# Fitting a nanobody to a Geobacteraceae DUF4154 protein

An arginine sits in a loop of our target, a DUF4154 domain-containing protein from Geobacteraceae, just ahead of a strand carrying a lysine and another arginine. Its side chain offers both a positive charge and a long stem to pack against.

The target: MRRVAAGIVMLLLGYTPVYAEATEYQIKAAMLANFALFVDWPPAAFSTAESPFVACVLGEDPFGPWLKHELGERVGSRRVEIRHLEKAEDAPECHLVFICRSEQPRLKQMLTSLSKTGVLIVGESSDVTDFCRNGGMIGFVMEGRKVRFKLNANAVAKAGLKIDSKLKRVSGSTECGEGR

The starting nanobody: QVQLVESGGGSVQAGGSLRLSCAASGKLSDYLTLGWFRQAPGKEREGVAALLKLFGLTYYADSVKGRFTVSLDNAKNTVYLQMNSLKPEDTALYYCAAVDDPGILGPRPSDFDYWGQGTQVTVSA

Predicted complex (target, then binder):
């Protein structure tokens, strides 16, 4: 019997511990919102001037309410649309894709399917080096109680995306895995 | 070499309010996390609130949520702790702390590098 089925137990007991402590996913959601602000997409990534900024969550969504809360209604001049996807094939027009931990067993396949111009690929792989080698762009890493991320600048540039220098400095090492 | 100076402590009756200030000076990072901690007599120092400057994210201990608010004046590099509906249990020495790291989950004293001298808050029944 798992205490982690506790999502049900927490609901049954009326607990509200989710908002009581800042969570890993509250911080990750805030970081994703900042990635959307500090990365520039080429105009060709959007079908029209009215096309939304599309943030996709691929797999079992860990964010609860925080992703919508942190992204808000707009990124720049564009409305925000959040899509929840089970398969990479369902992600046409995504501008930002968050690959959930649940997708770890199929990560390489997912990354290959998502590799195209205008898509920022963010993940939380247990092996961030492998994530980057296979085309992942921003990998979250837990260092004790700290949420950090690694940046694959080459993969970002190959996707036609441009990164603000503030984001590069926050990532510490610019390498995601081994790189040149 | 960040220097932190707290002010605004004092004595107040239960139900009252105080506003603590923490002025940060020296070579400051854009990625600074600022925290408020407190230590009551005979107790360990505990995290009260934190502000992750770059991401605009705040944290509060359960015991103060809804009563305390942290905010930042970027022009003055000053973080504030607005304390409302004060209780005798809030009596403590309050510290401002900082670390050049934007990704900290909840404030623990061991995560912070720079500390102020503390300012006393006393709440009488």
């Amino acid at each position: 019997m798992r205490r982690v089925a506790a999502g049900i137990v927490m609901l049954l007991l009326g607990y509200t511990p989710v908002y009581a402590e800042a969570t890993e996913y509250q911080i990750k959601a805030a970081m994703l919102a900042n990635f959307a602000l500090f990365v520039d997409w080429p105009p060709a990534a959007f079908s029209t001037a009215e096309s939304p900024f599309v943030a996709c969550v691929l797999g079992e969504d860990p964010f609860g309410p925080w992703l919508k809360h942190e992204l808000g209604e707009r990124v720049g001049s564009r409305r925000v649309e959040i899509r929840h996807l089970e398969k990479a094939e369902d992600a046409p027009e995504c501008h930002l894709v968050f690959i959930c931990r649940s997708e770890q067993p199929r990560l390489k396949q997912m990354l290959t399917s998502l590799s195209k111009t205008g898509v920022l690929i963010v993940g939380e792989s247990s092996d961030v080096t492998d994530f980057c080698r296979n085309g992942g762009m921003i990998g979250f890493v837990m260092e004790g109680r700290k949420v950090r991320f690694k940046l694959n600048a080459n993969a970002v540039a190959k996707a036609g995306l441009k990164i603000d220098s503030k984001l590069k400095r926050v990532s510490g090492s610019t390498e995601c895995g081994e790189g040149r | 070499q960040v220097q932190l100076v707290e002010s605004g402590g004092g004595s107040v009756q239960a139900g009252g309010s105080l506003r603590l200030s923490c002025a940060a000076s020296g070579k400051l990072s854009d990625y600074l996390t600022l925290g408020w901690f407190r230590q009551a007599p005979g107790k360990e120092r505990e995290g009260v609130a934190a502000l992750l400057k770059l991401f605009g994210l705040t944290y509060y201990a359960d015991s103060v949520k809804g009563r305390f608010t942290v905010s930042l004046d970027n022009a003055k590099n000053t973080v504030y702790l607005q304390m409302n509906s004060l209780k005798p249990e809030d009596t403590a020495l309050y510290y401002c702390a900082a670390v050049d790291d934007p990704g900290i989950l909840g404030p623990r004293p061991s995560d912070f590098d720079y500390w102020g001298q503390g300012t006393q808050v006393t709440v009488s029944a």

Both chains are numbered sequentially, with no antibody numbering scheme. Everything said here about structure and binding comes from computation, not measurement. Each trial mutates the working design, the best so far, which initially has no reliable pose on the target.

## Trial 1: Y31V+L105W

Binder Y31 in CDR1 shrinks and L105 in CDR3 grows; neither has a known partner. The variant is predicted to be about as able to bind as before. Its pose stays uncertain, and we keep the starting sequence.

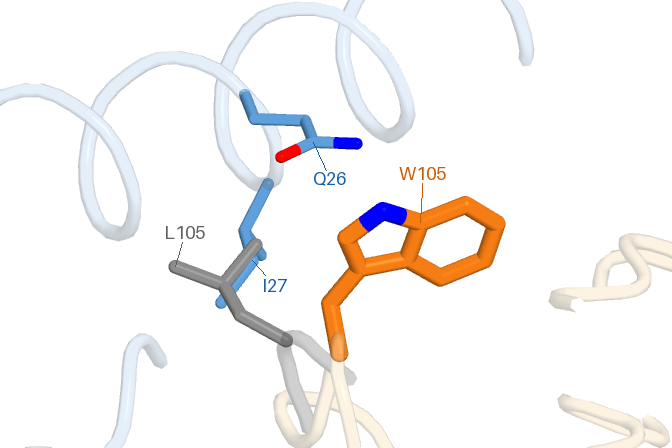
L105W near target Q26 and I27, with the old binder laid onto the new pose (old side chain gray, new orange, target blue). Only one of the repeated predictions is pictured each time, with dashes for its possible hydrogen bonds; the text follows the consensus of the predictions, so the two can differ.

## Trial 2: G103D

CDR3's flexible G103, with no assignable contacts, becomes an acid. Modeling suggests that affinity stays roughly level. The added charge brings no settled pose and is left out.

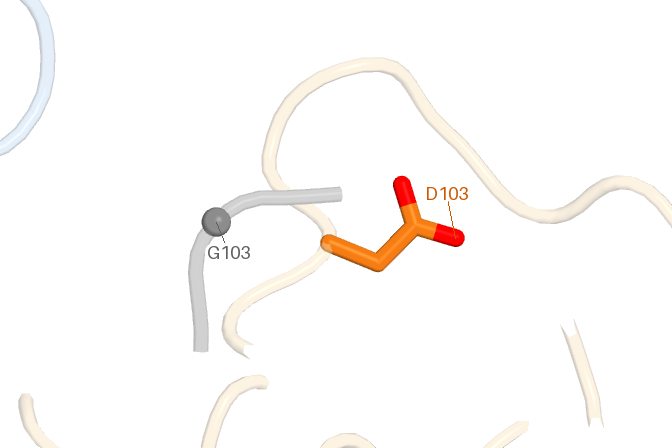
G103D, old binder laid onto the new pose, with no target residue near enough to draw.

## Trial 3: Y59W+L105Y

Larger aromatics replace Y59 in CDR2 and L105, both still unplaced. With them, the modeled binder binds much as before. The extra ring surface finds no dependable home, so neither stays.

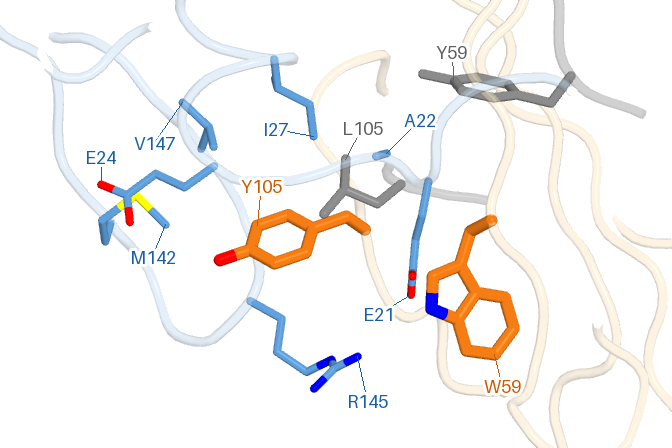
Y59W+L105Y with target E21, E24, I27, M142 and R145.

## Trial 4: L57Y

CDR2's L57, also without a defined partner, becomes tyrosine. The predicted change in binding is negligible. Docking remains unresolved, and leucine stays.

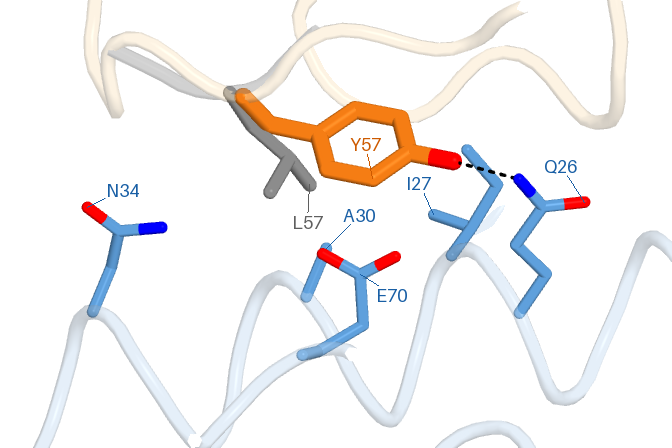
L57Y near target Q26, I27 and A30, old binder laid onto the new pose.

## Trial 5: L105Y+G106R

Two unplaced CDR3 neighbors gain a ring and a positive charge. As a result, computed affinity is neither clearly gained nor lost. No convincing interface emerges, and both mutations are dropped.

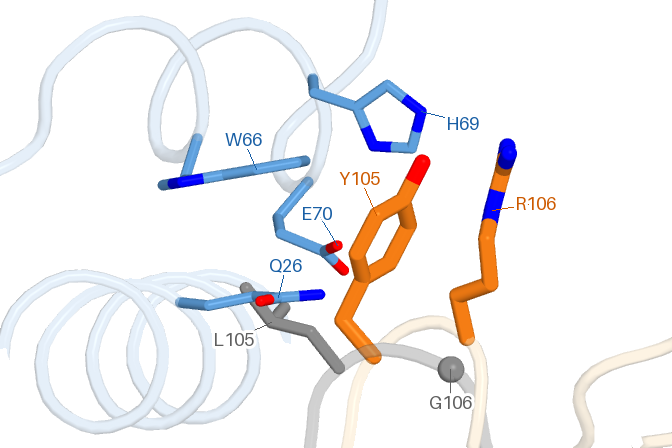
L105Y+G106R near target Q26, W66, H69 and E70, old binder laid onto the new pose.

## Trial 6: Y31W

Y31, its contacts still unknown, now gets a bigger ring. Adding tryptophan should make little difference to predicted binding. The pose remains doubtful and the working design stands.

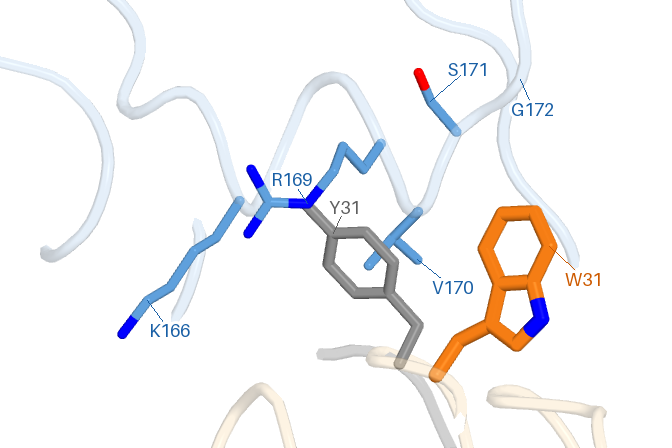
Y31W beside target K166, R169 and V170.

## Trial 7: G103Y+I104L

In the unplaced CDR3, G103 gains a ring and I104 moves its branch outward. The variant is expected to leave binding about unchanged, and is set aside. Without a trustworthy pose, such ties say little about what these positions prefer.

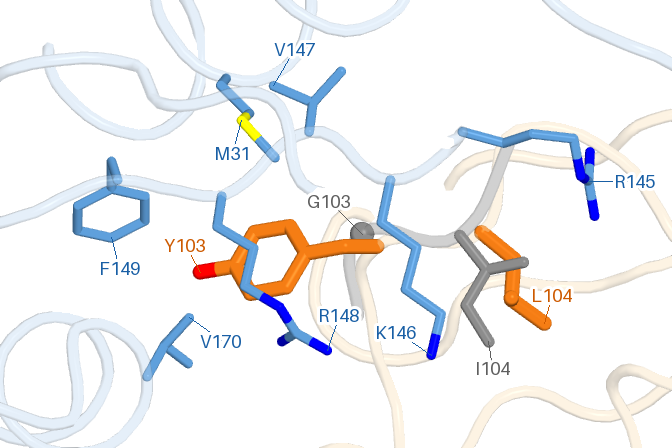
G103Y+I104L with target M31, R145, K146, V147 and R148.

## Trial 8: D100Y

CDR3's D100, with no established contact, trades its charge for an aromatic ring. Modeling suggests that the binder gains affinity, and this becomes the working design.

Y100 makes no consistent contact with the target, so it may act indirectly, perhaps by shaping CDR3. We now have a pose to read, with binder L105 lying between the target's I27 helix and R145 loop.

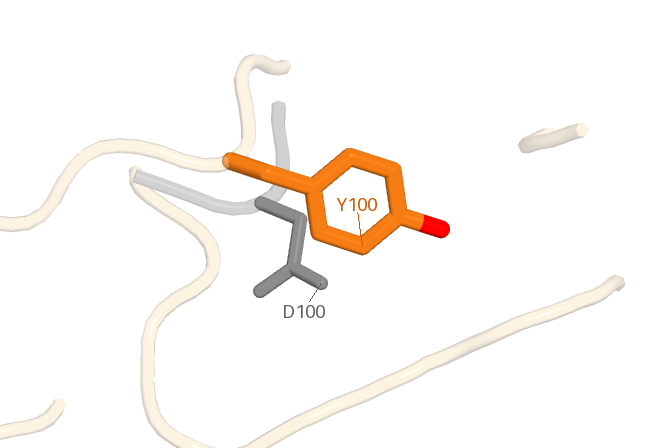
D100Y, with no target residue near enough to draw.

## Trial 9: Y59N+P102M

Binder Y59 packs against target I27, while CDR3's P102 grazes target V170. Once both are replaced, the binder is predicted to bind more loosely.

The pose becomes unreliable and the pair is discarded. Asparagine may be too small and polar to cover I27, though the methionine could also be responsible.

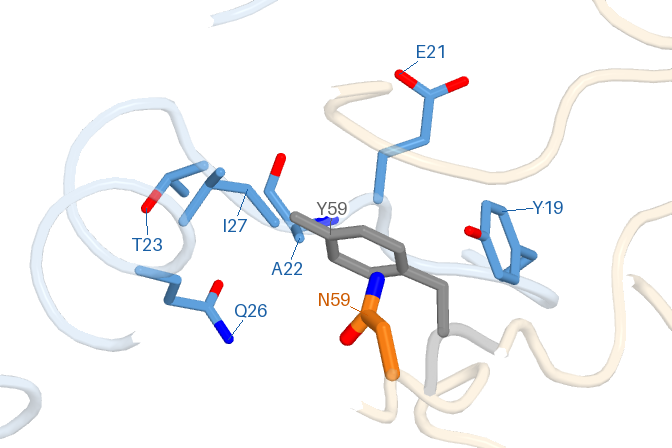
Y59N with target E21, A22, Q26 and I27.

## Trial 10: D30E+L57R

CDR1's D30 forms a salt bridge with target K166, and binder L57 rests on target Q26 and I27. The predicted change in binding is a large decrease.

No dependable pose survives, so both revert. Arginine may put charge against a nonpolar patch, or the longer acid may misalign the bridge; this trial cannot separate them.

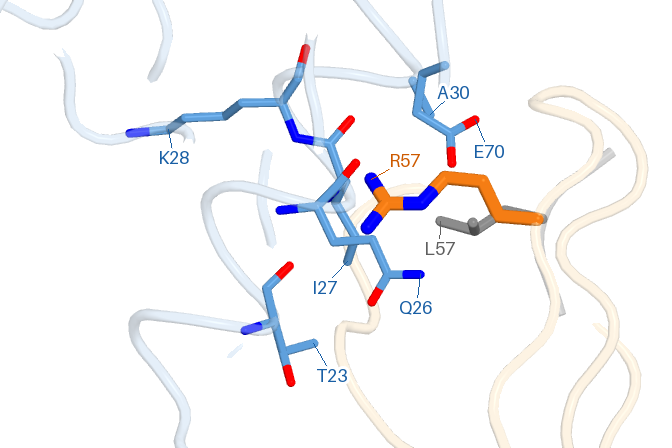
L57R near target Q26, I27 and K28, the variant laid onto the earlier pose.

## Trial 11: Y59E+R108K

Binder Y59 covers target I27, and CDR3's R108 leans on target R145 despite their like charges. With this pair of mutations, much predicted affinity is lost.

The pose dissolves and neither is kept. Both trials that remove the ring at 59 fare badly, hinting that I27 favors aromatic cover, although each carries a second mutation.

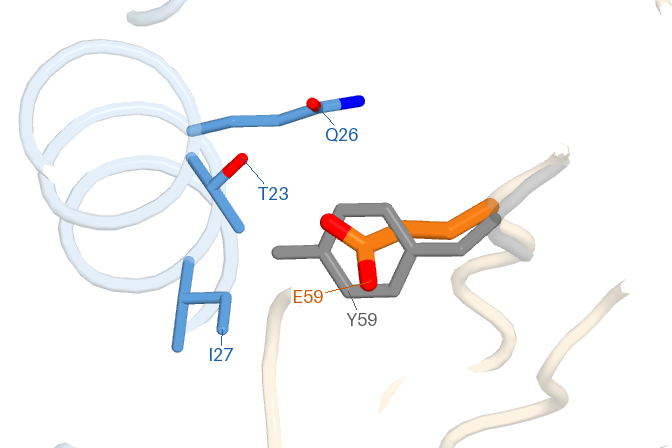
Y59E near target T23, Q26 and I27, the variant laid onto the earlier pose.

## Trial 12: L105I

Binder L105 packs against target T23, E24, I27, M142, R145 and V147, and its backbone hydrogen-bonds to R145. Switching to isoleucine is expected to make binding weaker.

The pose is no longer secure, and leucine stays. The two are isomers, so shape probably matters: isoleucine branches next to the backbone, which could disturb both packing and hydrogen bonds.

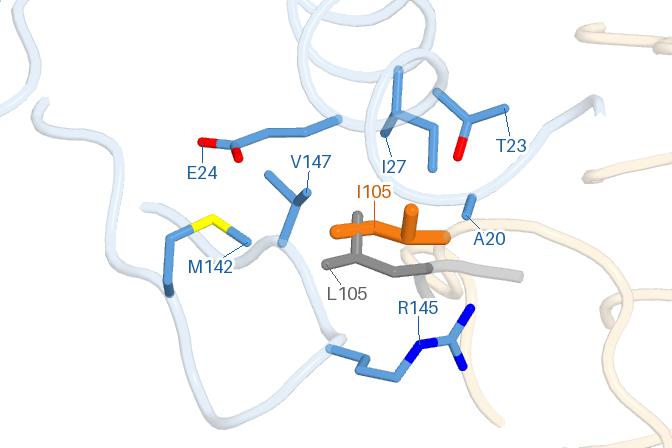
L105I among target T23, E24, I27, M142, R145 and V147.

## Trial 13: P102V+G106E

Binder P102 only brushes target V170, and G106 only brushes target R145. The variant is predicted to be far better able to bind, and becomes the working design.

V102 lightly touches target I27, M31 and V170, while E106's backbone hydrogen-bonds to R145. Meanwhile, binder D101 loses its packing on target K146, and L105 loses its E24 contact and its backbone pairing with R145. An acid may suit this basic loop, and replacing proline and glycine may reshape CDR3, but neither mutation can be credited alone.

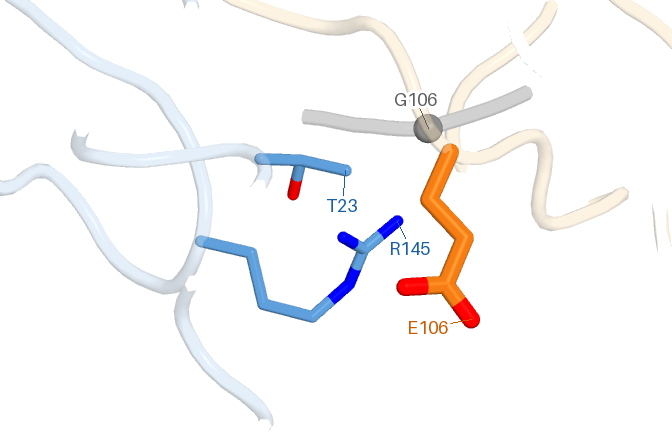
G106E with target T23 and R145.

## Trial 14: P107H

CDR3's P107 has no lasting contact with the target. Modeling suggests that with histidine here, the binder loses affinity.

The pose shifts, and H107 pairs its backbone with target A20. Binder L105 regains backbone pairing and packing with R145, while E106 loses its hydrogen bond there. These contacts do not readily explain the decline, and the working design stands.

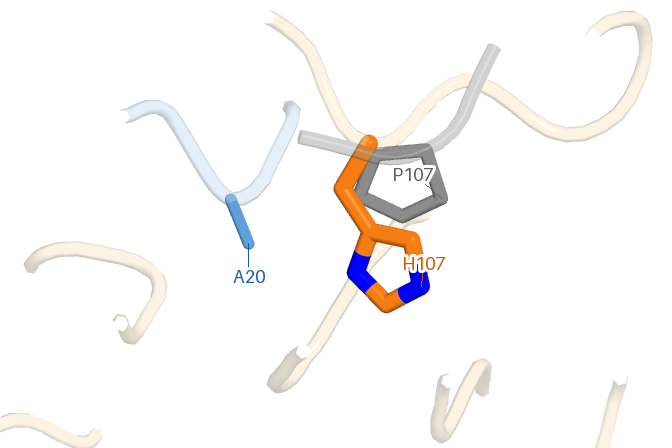
P107H beside target A20.

## Trial 15: P107H+D111E

Histidine again replaces the noncontacting P107, and CDR3's D111, salt-bridged to target R145, lengthens by one carbon. Once both are in place, the binder is predicted to bind far more tightly, and both are kept.

The pose shifts. E111 bridges to target K146, and H107 packs on A20, hydrogen-bonding to its backbone through both main chain and side chain. Binder G47 pairs with target V18, and Y59 gains packing on E21 and A22. Binder L57 leaves I27, E106 loses its backbone bond to R145, and R108 escapes that arginine's like charge.

Since P107H alone fares worse, D111E makes the difference in this background, plausibly by reaching K146. It is not tested without the histidine.

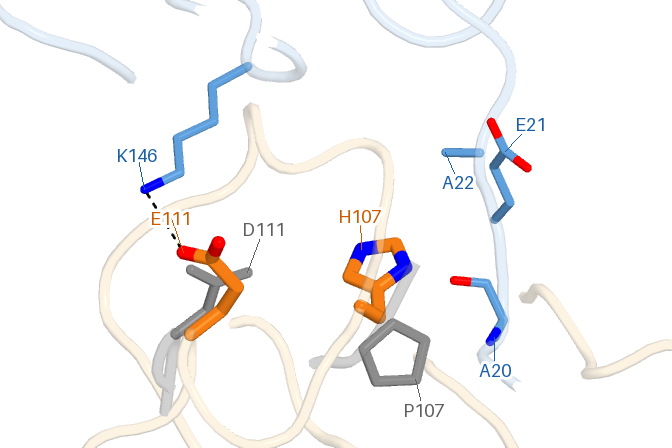
P107H+D111E with target A20, E21, A22 and K146, old binder laid onto the new pose.

## What this target wants

The best design carries D100Y+P102V+G106E+P107H+D111E. It has a confidently modeled interface and far better predicted binding than the start.

Its sequence: QVQLVESGGGSVQAGGSLRLSCAASGKLSDYLTLGWFRQAPGKEREGVAALLKLFGLTYYADSVKGRFTVSLDNAKNTVYLQMNSLKPEDTALYYCAAVYDVGILEHRPSEFDYWGQGTQVTVSA

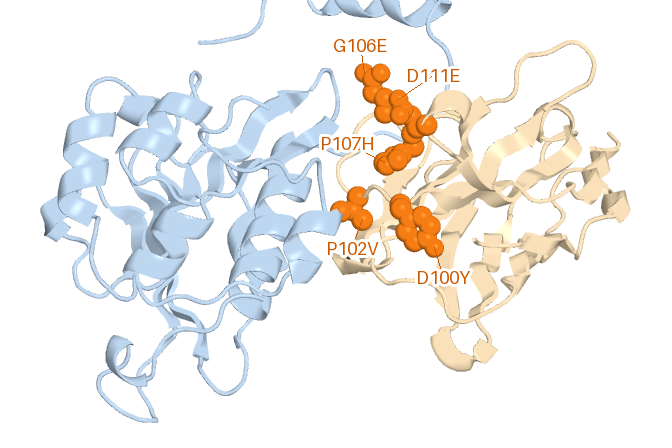
The final complex, target pale blue and binder pale orange, with changed side chains as orange spheres.

The predictions favor an acidic CDR3 against the target's basic stretch: binder E106 pairs with R145, E111 with K146, and D101 with R148. They also favor backbone hydrogen bonds, from binder G103 to target V147, L105 to A22 and R145, H107 to A20, and framework G47 to V18.

Nonpolar side chains supply much of the packing. Leucine at 105 fits against target A22, E24, I27 and R145. Binder Y59 covers I27 and hydrogen-bonds to Q26, L57 rests on Q26, F55 meets A30, M31 and N34, and Y31 lies on K166, R169 and V170. Tyrosine at 100 is favored even without a steady contact.

The models argue against isoleucine at 105 and against H107 without E111. More tentatively, since the evidence comes from paired mutations, they discourage small polar or charged replacements at 59 and arginine at 57, near the target's I27.